# Design review: an antibody Fv against a bacterial DUF86 protein

The binder covers a mostly helical surface of a bacterial DUF86 domain-containing protein, where acidic side chains lie among prolines and other nonpolar residues. All binding outcomes here rest on computed assessments of modelled interfaces, so neither structures nor outcomes are measured.

Target sequence: MQRDEAYLLDMLLSSRDAQSVVAQLTREQFQSSRIHQLASLKAIETIGEAASRISDAFRAEHPEIPWHEIIGMRNRLIHAYFEVDIEKVWETIQDDLPPLIDHLQLLVPPEEP

Starting Fv: VH: QVQLVQSGAEVKKPGASVKVSCKASGYTFTDYAINWMRQAPGQGLEWMGWIRPDNGQTTYADKFQGRVTFTLDTSISTAYMELSRLRSDDTAVYYCARALSPQWHTIAAYWGQGTLVTVSS VL: DVVMTQSPLSLPVTLGQPASISCRSSQSLVSNFGMLSLHWYLQKPGQSPQLLIYLGSKRFSGVPDRFSGSGSGTDFTLKISRVEAEDVGVYYCMQDYLRRGTFGQGTKLEIK

The two are predicted to dock like this:
Amino acid sequence: MQRDEAYLLDMLLSSRDAQSVVAQLTREQFQSSRIHQLASLKAIETIGEAASRISDAFRAEHPEIPWHEIIGMRNRLIHAYFEVDIEKVWETIQDDLPPLIDHLQLLVPPEEP
Amino acid sequence: QVQLVQSGAEVKKPGASVKVSCKASGYTFTDYAINWMRQAPGQGLEWMGWIRPDNGQTTYADKFQGRVTFTLDTSISTAYMELSRLRSDDTAVYYCARALSPQWHTIAAYWGQGTLVTVSS
Amino acid sequence: DVVMTQSPLSLPVTLGQPASISCRSSQSLVSNFGMLSLHWYLQKPGQSPQLLIYLGSKRFSGVPDRFSGSGSGTDFTLKISRVEAEDVGVYYCMQDYLRRGTFGQGTKLEIK
């Protein structure tokens, strides 16, 4: 594994960071907390940045990962006038990051105890 | 192999509480959420909620919020569901189920055998 | 609250013939990445429910390939290409959008 393994690890850790930002929040609490909304968006952007640096060859070998959606997700999460789509951020963390993490865990060897 | 073994059938009076246990084996207990469902006689399945054994986080279906409590004893790999202020329409078979994957809590891949709770005066 | 509606509620089928069960949600179950928060369970007579299909179309381990799931948005279908005697039971769809679950009413599959 060339540099792709490092970027896969970055995606995995940033996905876990996004989950950690909202781990103790209800949906209603998230909707009322600009700090958590912006922190979540930043973590999601970091996932996309790491994904964009994965080689084309590796991405072609792993079509089970939604590369295009991951790389472009910041643009889908921000409306006109720089408003964050809070519902889509929450949806992404709750429903999209879990299967992504499950896939990434299989591709990045765990560290030995 | 993954196994979930539930406690035996219970008969309760209205107003009482019941606590159903679910003992897990064959996997790392703290890695997967436990869901609880029920099924009244001749009726469909109802989802009651889930609990994460690693941090104790719970989600309860709105219908049961305020009456149901999920707890754990990680030392014996056991989850518990307690339902209070029982009514006759709480008569059902109660199921625990382990999630399919560590991160997606609500896909119920491995089910216990069910526990019949009968509420009658 | 997401409402799940199954049809038909009762499905008599001749052995070896195809069967199709429909499930409709009151709102879209498709996430930003295209994940489908819709799963199918079978409860055979006298047994606990068992997972068949998850995330719209993925077969759980040990499930025969005569079972397939399809659909998107609000409309989902479970198909059995050739019904066998062991397929008798009640089929439930279940949504878990945002990790909060709702089951459909169930479809009882019987052999004519």

Numbering runs sequentially along each chain, without an antibody numbering scheme. Binder residues are marked VH or VL, and unmarked residues belong to the target.

## Round 1: VL L98G

VL L98G, in CDR-L3, is predicted to weaken binding greatly relative to the starting design. The leucine rests against W90, E91 and Q94, while its backbone hydrogen bonds to D95. The variant cannot be placed reliably, perhaps because glycine both removes that packing and loosens the loop.

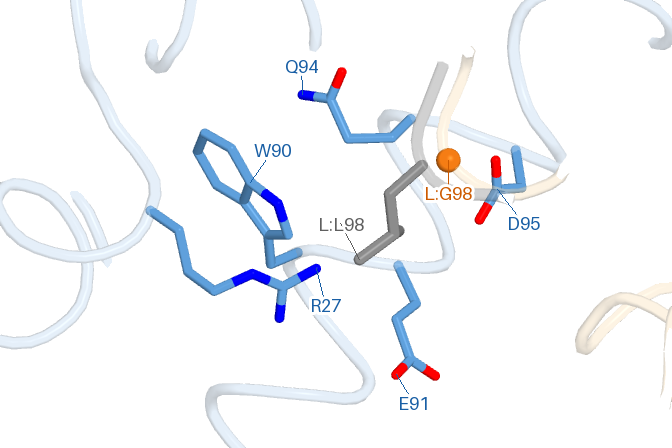
VL L98G is shown near W90, E91, Q94 and D95, with the old side chain gray, the new residue orange and target residues blue. Each close-up shows one of several predicted models, with close polar atoms joined by dashes; the text follows the consensus of the predictions, so the two can differ.

## Round 2: VL S31E

In CDR-L1, VL S31E brings a large predicted loss. The serine touches E91 and hydrogen bonds to D96, whereas the glutamate variant yields no trustworthy complex. A negative charge is probably repelled by these acidic neighbours. The starting design stays.

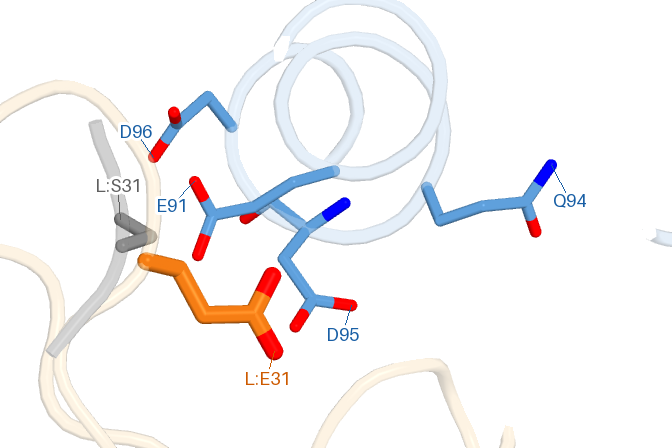
VL S31E is overlaid on the earlier design's pose beside E91, D95 and D96.

## Round 3: VH W104L

VH W104L, in CDR-H3, is predicted to strengthen binding greatly. Tryptophan contacts D95 and P99, and leucine keeps only P99, so added contacts do not explain the gain. The smaller side chain may let the loop settle more comfortably. The mutation is carried forward.

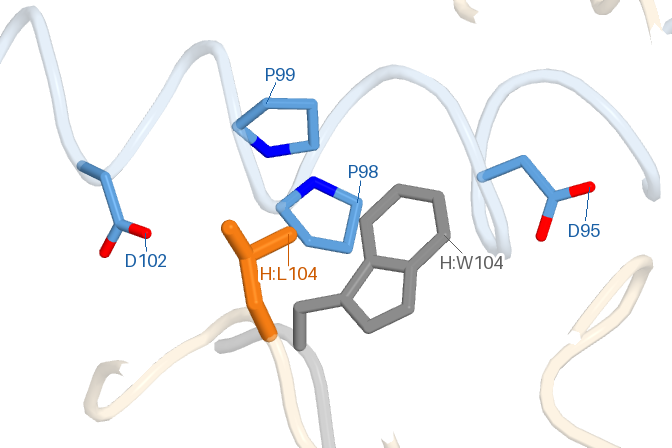
VH W104L appears with D95, P98, P99 and D102.

## Round 4: VH L104F

At the same position, VH L104F is predicted to be strongly deleterious. Leucine lies against P99, but with phenylalanine the binder's placement becomes uncertain. Together with the tryptophan result, this suggests that a rigid aromatic ring fits less well here. Leucine is retained.

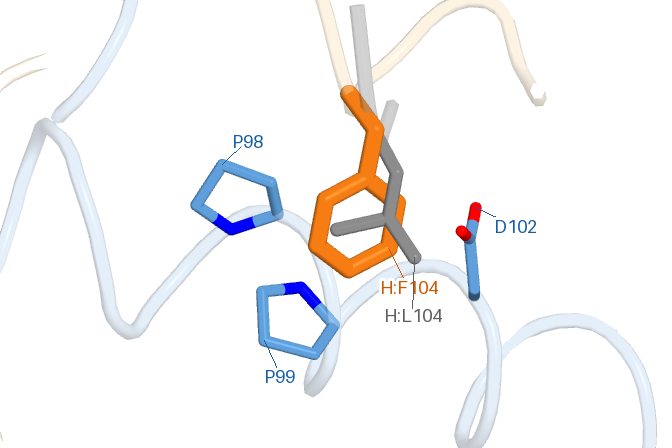
VH L104F is drawn beside P98, P99 and D102.

## Round 5: VL F33S

VL F33S produces a large predicted loss. This CDR-L1 phenylalanine nestles among P66, E69, I70, M73, T92 and D96, and its backbone hydrogen bonds to D96. The serine variant has no dependable binding geometry, plausibly because a small polar group cannot cover this partly hydrophobic patch.

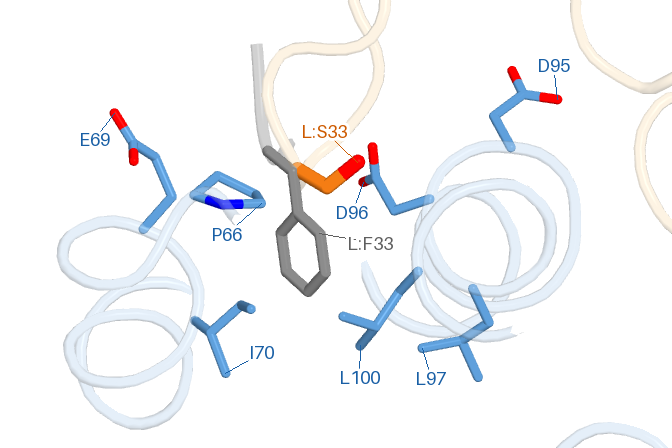
VL F33S is superimposed on the earlier pose near P66, E69, I70 and D96.

## Round 6: VL Y97A

In CDR-L3, VL Y97A is predicted to be roughly neutral. Tyrosine leans on E91, while alanine only grazes D95. Elsewhere, VL N32 gains a hydrogen bond to the K88 backbone, but VL S31 loses contact with E91 and VL L98 with W90. The ring appears dispensable, though the best design so far keeps it.

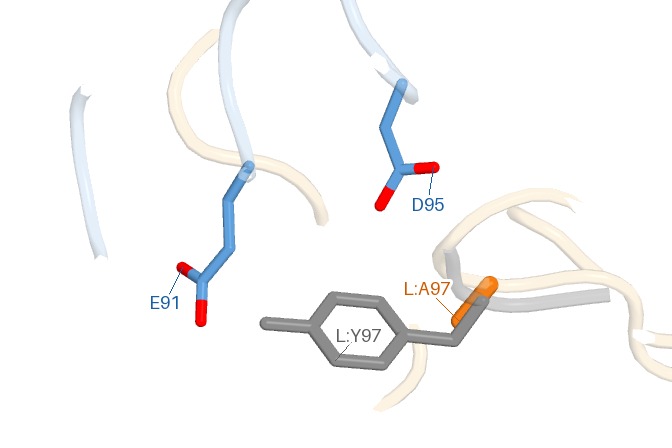
VL Y97A is shown with E91 and D95.

## Round 7: VL M35Y

VL M35Y, in CDR-L1, gives a predicted gain and is carried forward. Methionine touches only P99, while tyrosine also reaches P66 and D96, and this broader coverage may account for the benefit. VL N32 also gains contact with M73 and a hydrogen bond to the K88 backbone, while VL S31 parts from E91 and VL L98 from W90.

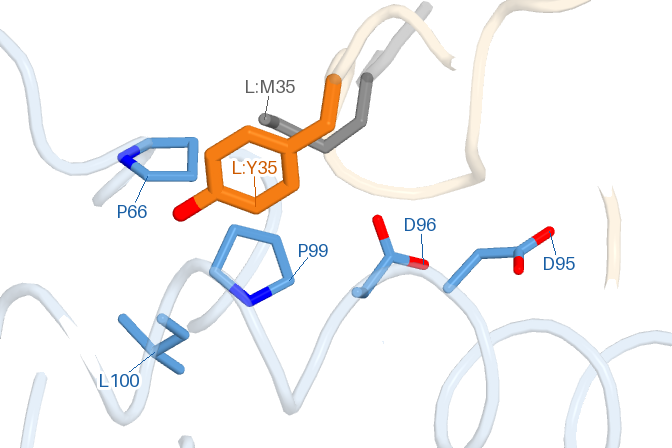
VL M35Y appears among P66, D96 and P99.

## Round 8: VL S31D

VL S31D is predicted to weaken binding sharply. Serine hydrogen bonds to D96, a role that a charged aspartate side chain cannot fill, and the modelled complex becomes unreliable. Since aspartate is shorter than glutamate yet also fares badly, charge seems a likelier cause than length.

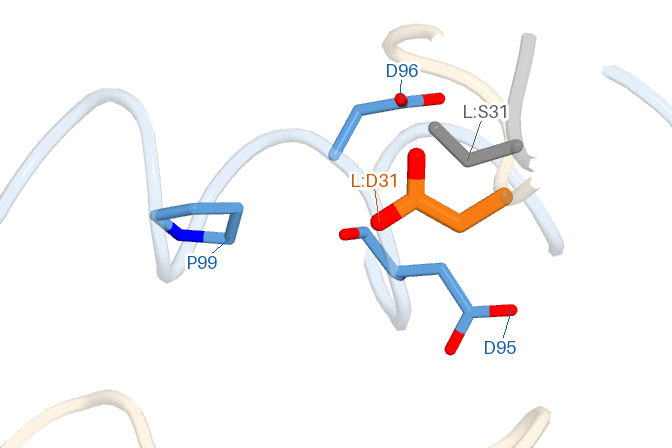
VL S31D is laid over the earlier pose beside D95, D96 and P99.

## Round 9: VH L104F

With VL Y35 now present, VH L104F is predicted to be deleterious. Leucine contacts P98 and P99 in this background, and phenylalanine keeps both and adds D102. The loss is milder than in round 4, and the contacts alone do not explain it. Accommodating the ring may cost more than the extra contact returns.

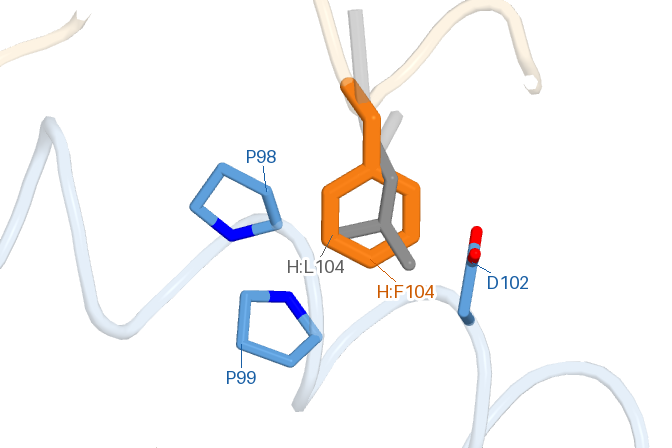
VH L104F is shown against P98, P99 and D102.

## Round 10: VL R99L

VL R99L, in CDR-L3, leads to a large predicted loss. Arginine hydrogen bonds to Q94, and with leucine no convincing arrangement of the complex emerges. Leucine lacks both side-chain hydrogen-bond donors and positive charge, either of which could matter on this acidic surface.

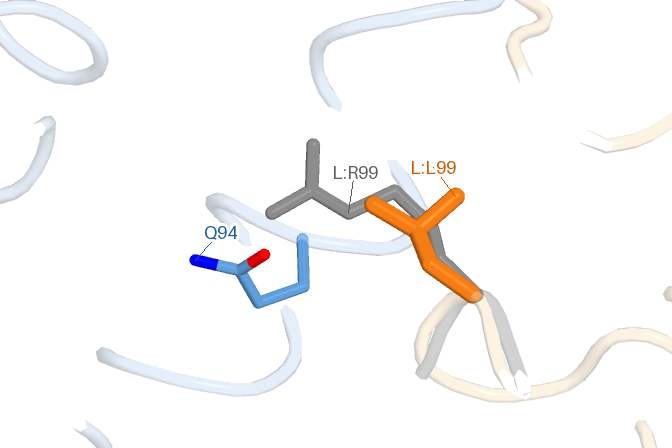
VL R99L is overlaid on the earlier pose next to Q94.

## Round 11: VL Y97R

VL Y97R is predicted to strengthen binding and joins the best design so far. Tyrosine, which in this background touches and hydrogen bonds to E91, gives way to an arginine that forms salt bridges with E91 and D95. Because alanine is about neutral in round 6, the gain probably comes from charge pairing more than from removing the ring.

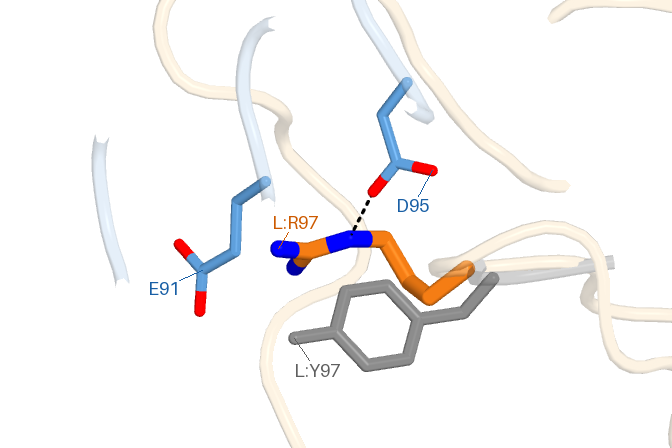
VL Y97R is drawn with E91 and D95.

## Round 12: VL F33I

For VL F33I, the result is a predicted loss. Isoleucine preserves most of phenylalanine's contacts, including the backbone hydrogen bond to D96, but no longer reaches T92. VL N32 also trades its hydrogen bond to the K88 backbone for one to R76. Hydrophobicity seems to do part of the job, with the ring's size and shape supplying the rest.

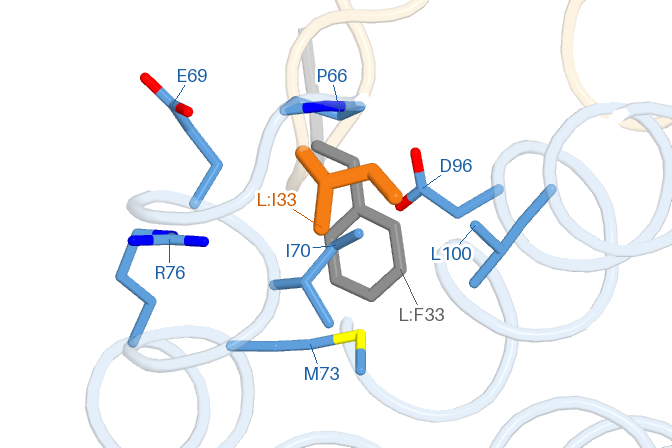
VL F33I appears among P66, E69, I70, M73, R76 and D96.

## Round 13: VH Q103W

In CDR-H3, VH Q103W is predicted to be highly deleterious. Glutamine hydrogen bonds to Q19 and lies along P98, I101 and D102. Tryptophan gives up all of these and meets P66, P99 and L100 instead. The bulky indole probably cannot fit the original site, forcing a different pose.

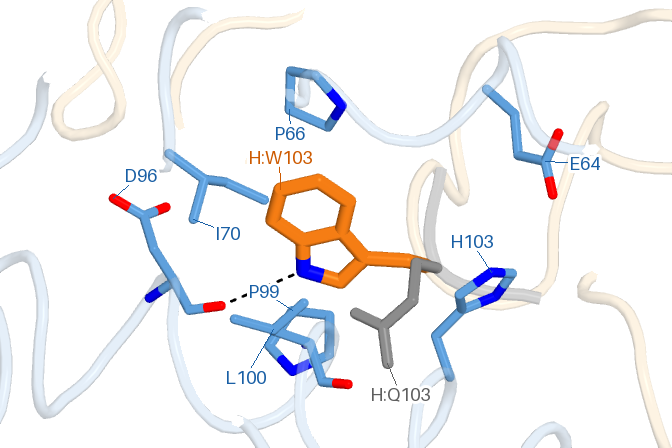
VH Q103W is shown near P66, P99 and L100, with the old binder superimposed on the new pose.

## Round 14: VL S31D

Repeated with VL R97 in place, VL S31D again gives a large predicted loss. Serine still hydrogen bonds to D96, and the aspartate variant's position is again uncertain. The added positive charge in CDR-L3 apparently does not offset an acid at this position.

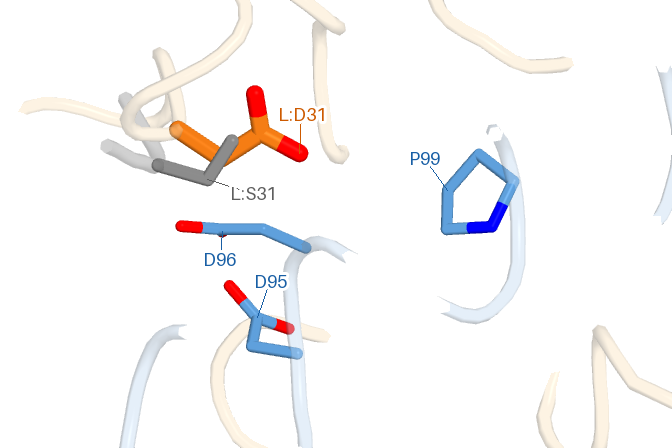
VL S31D is drawn near D95, D96 and P99.

## Round 15: VL L98F

VL L98F is predicted to weaken binding. Both residues contact E91 and hydrogen bond to D95 through their backbone, but phenylalanine rests on D95 where leucine rests on Q94. Taken with the glycine result, this suggests a preference for a medium-sized aliphatic side chain.

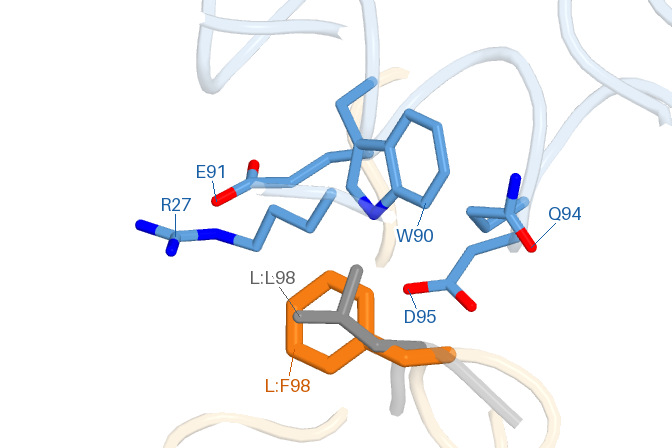
VL L98F appears beside W90, E91, Q94 and D95.

## Round 16: VL Y35R

VL Y35R results in a predicted loss. Tyrosine's packing against P66, D96 and P99 is replaced by a hydrogen bond to the D95 backbone, and the VH Q103 backbone gains one to D102. These polar contacts seem not to compensate for the lost proline packing, so tyrosine stays.

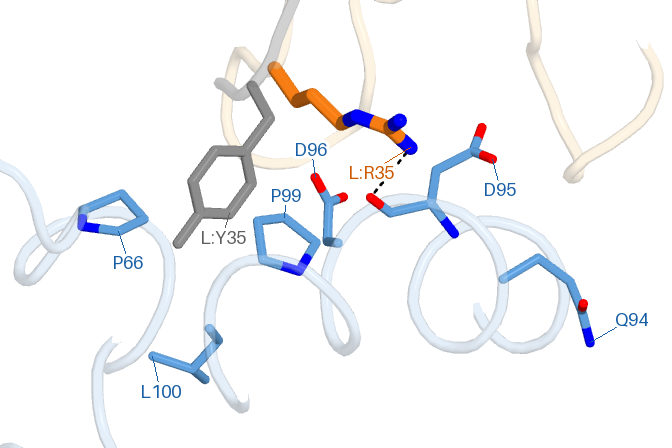
VL Y35R is shown with P66, D95, D96 and P99.

## The resulting design

The best design overall combines VH W104L with VL M35Y/Y97R. It is predicted to bind far more strongly than the starting design, and its interface is modelled with confidence.

Final Fv: VH: QVQLVQSGAEVKKPGASVKVSCKASGYTFTDYAINWMRQAPGQGLEWMGWIRPDNGQTTYADKFQGRVTFTLDTSISTAYMELSRLRSDDTAVYYCARALSPQLHTIAAYWGQGTLVTVSS VL: DVVMTQSPLSLPVTLGQPASISCRSSQSLVSNFGYLSLHWYLQKPGQSPQLLIYLGSKRFSGVPDRFSGSGSGTDFTLKISRVEAEDVGVYYCMQDRLRRGTFGQGTKLEIK

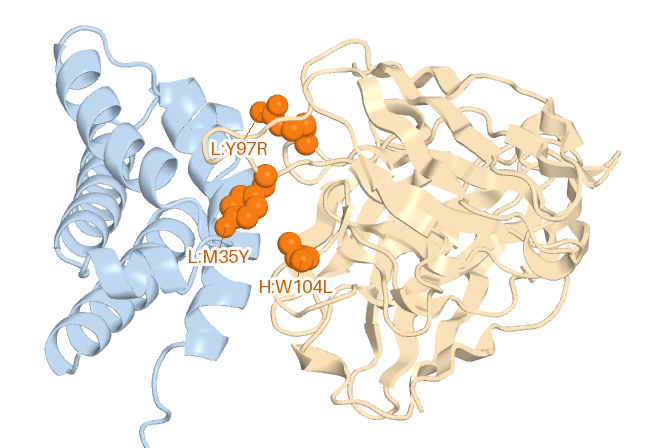
The whole final complex is shown with the target pale blue, the binder pale orange and the side chains that differ from the start as orange spheres.

## What this target wants from a binder

Along the acidic helix, the predictions favor positive charge and hydrogen-bond donors: arginine at VL 97 for E91 and D95, arginine at VL 99 for the Q94 backbone, and serine at VL 31 for D96. Glutamine at VH 103 extends the interface to Q19. VL N32 and VH S101 also make modelled hydrogen bonds, though no mutation tests them.

For packing, the predictions favor side chains matched in shape to each site. Aromatic rings suit CDR-L1, with phenylalanine at VL 33 against P66, I70 and M73, and tyrosine at VL 35 spanning P66 and P99. Leucine is preferred at VH 104, beside P98 and P99, and at VL 98, beside E91 and Q94.

They disfavor acids at VL 31, smaller side chains at VL 33, glycine at VL 98, leucine at VL 99, and aromatic bulk at VH 103, VH 104 or VL 98. Even on this acidic surface, added positive charge needs placing with care: it is predicted to help at VL 97, where it meets carboxylates, and to hurt at VL 35, where it displaces packing.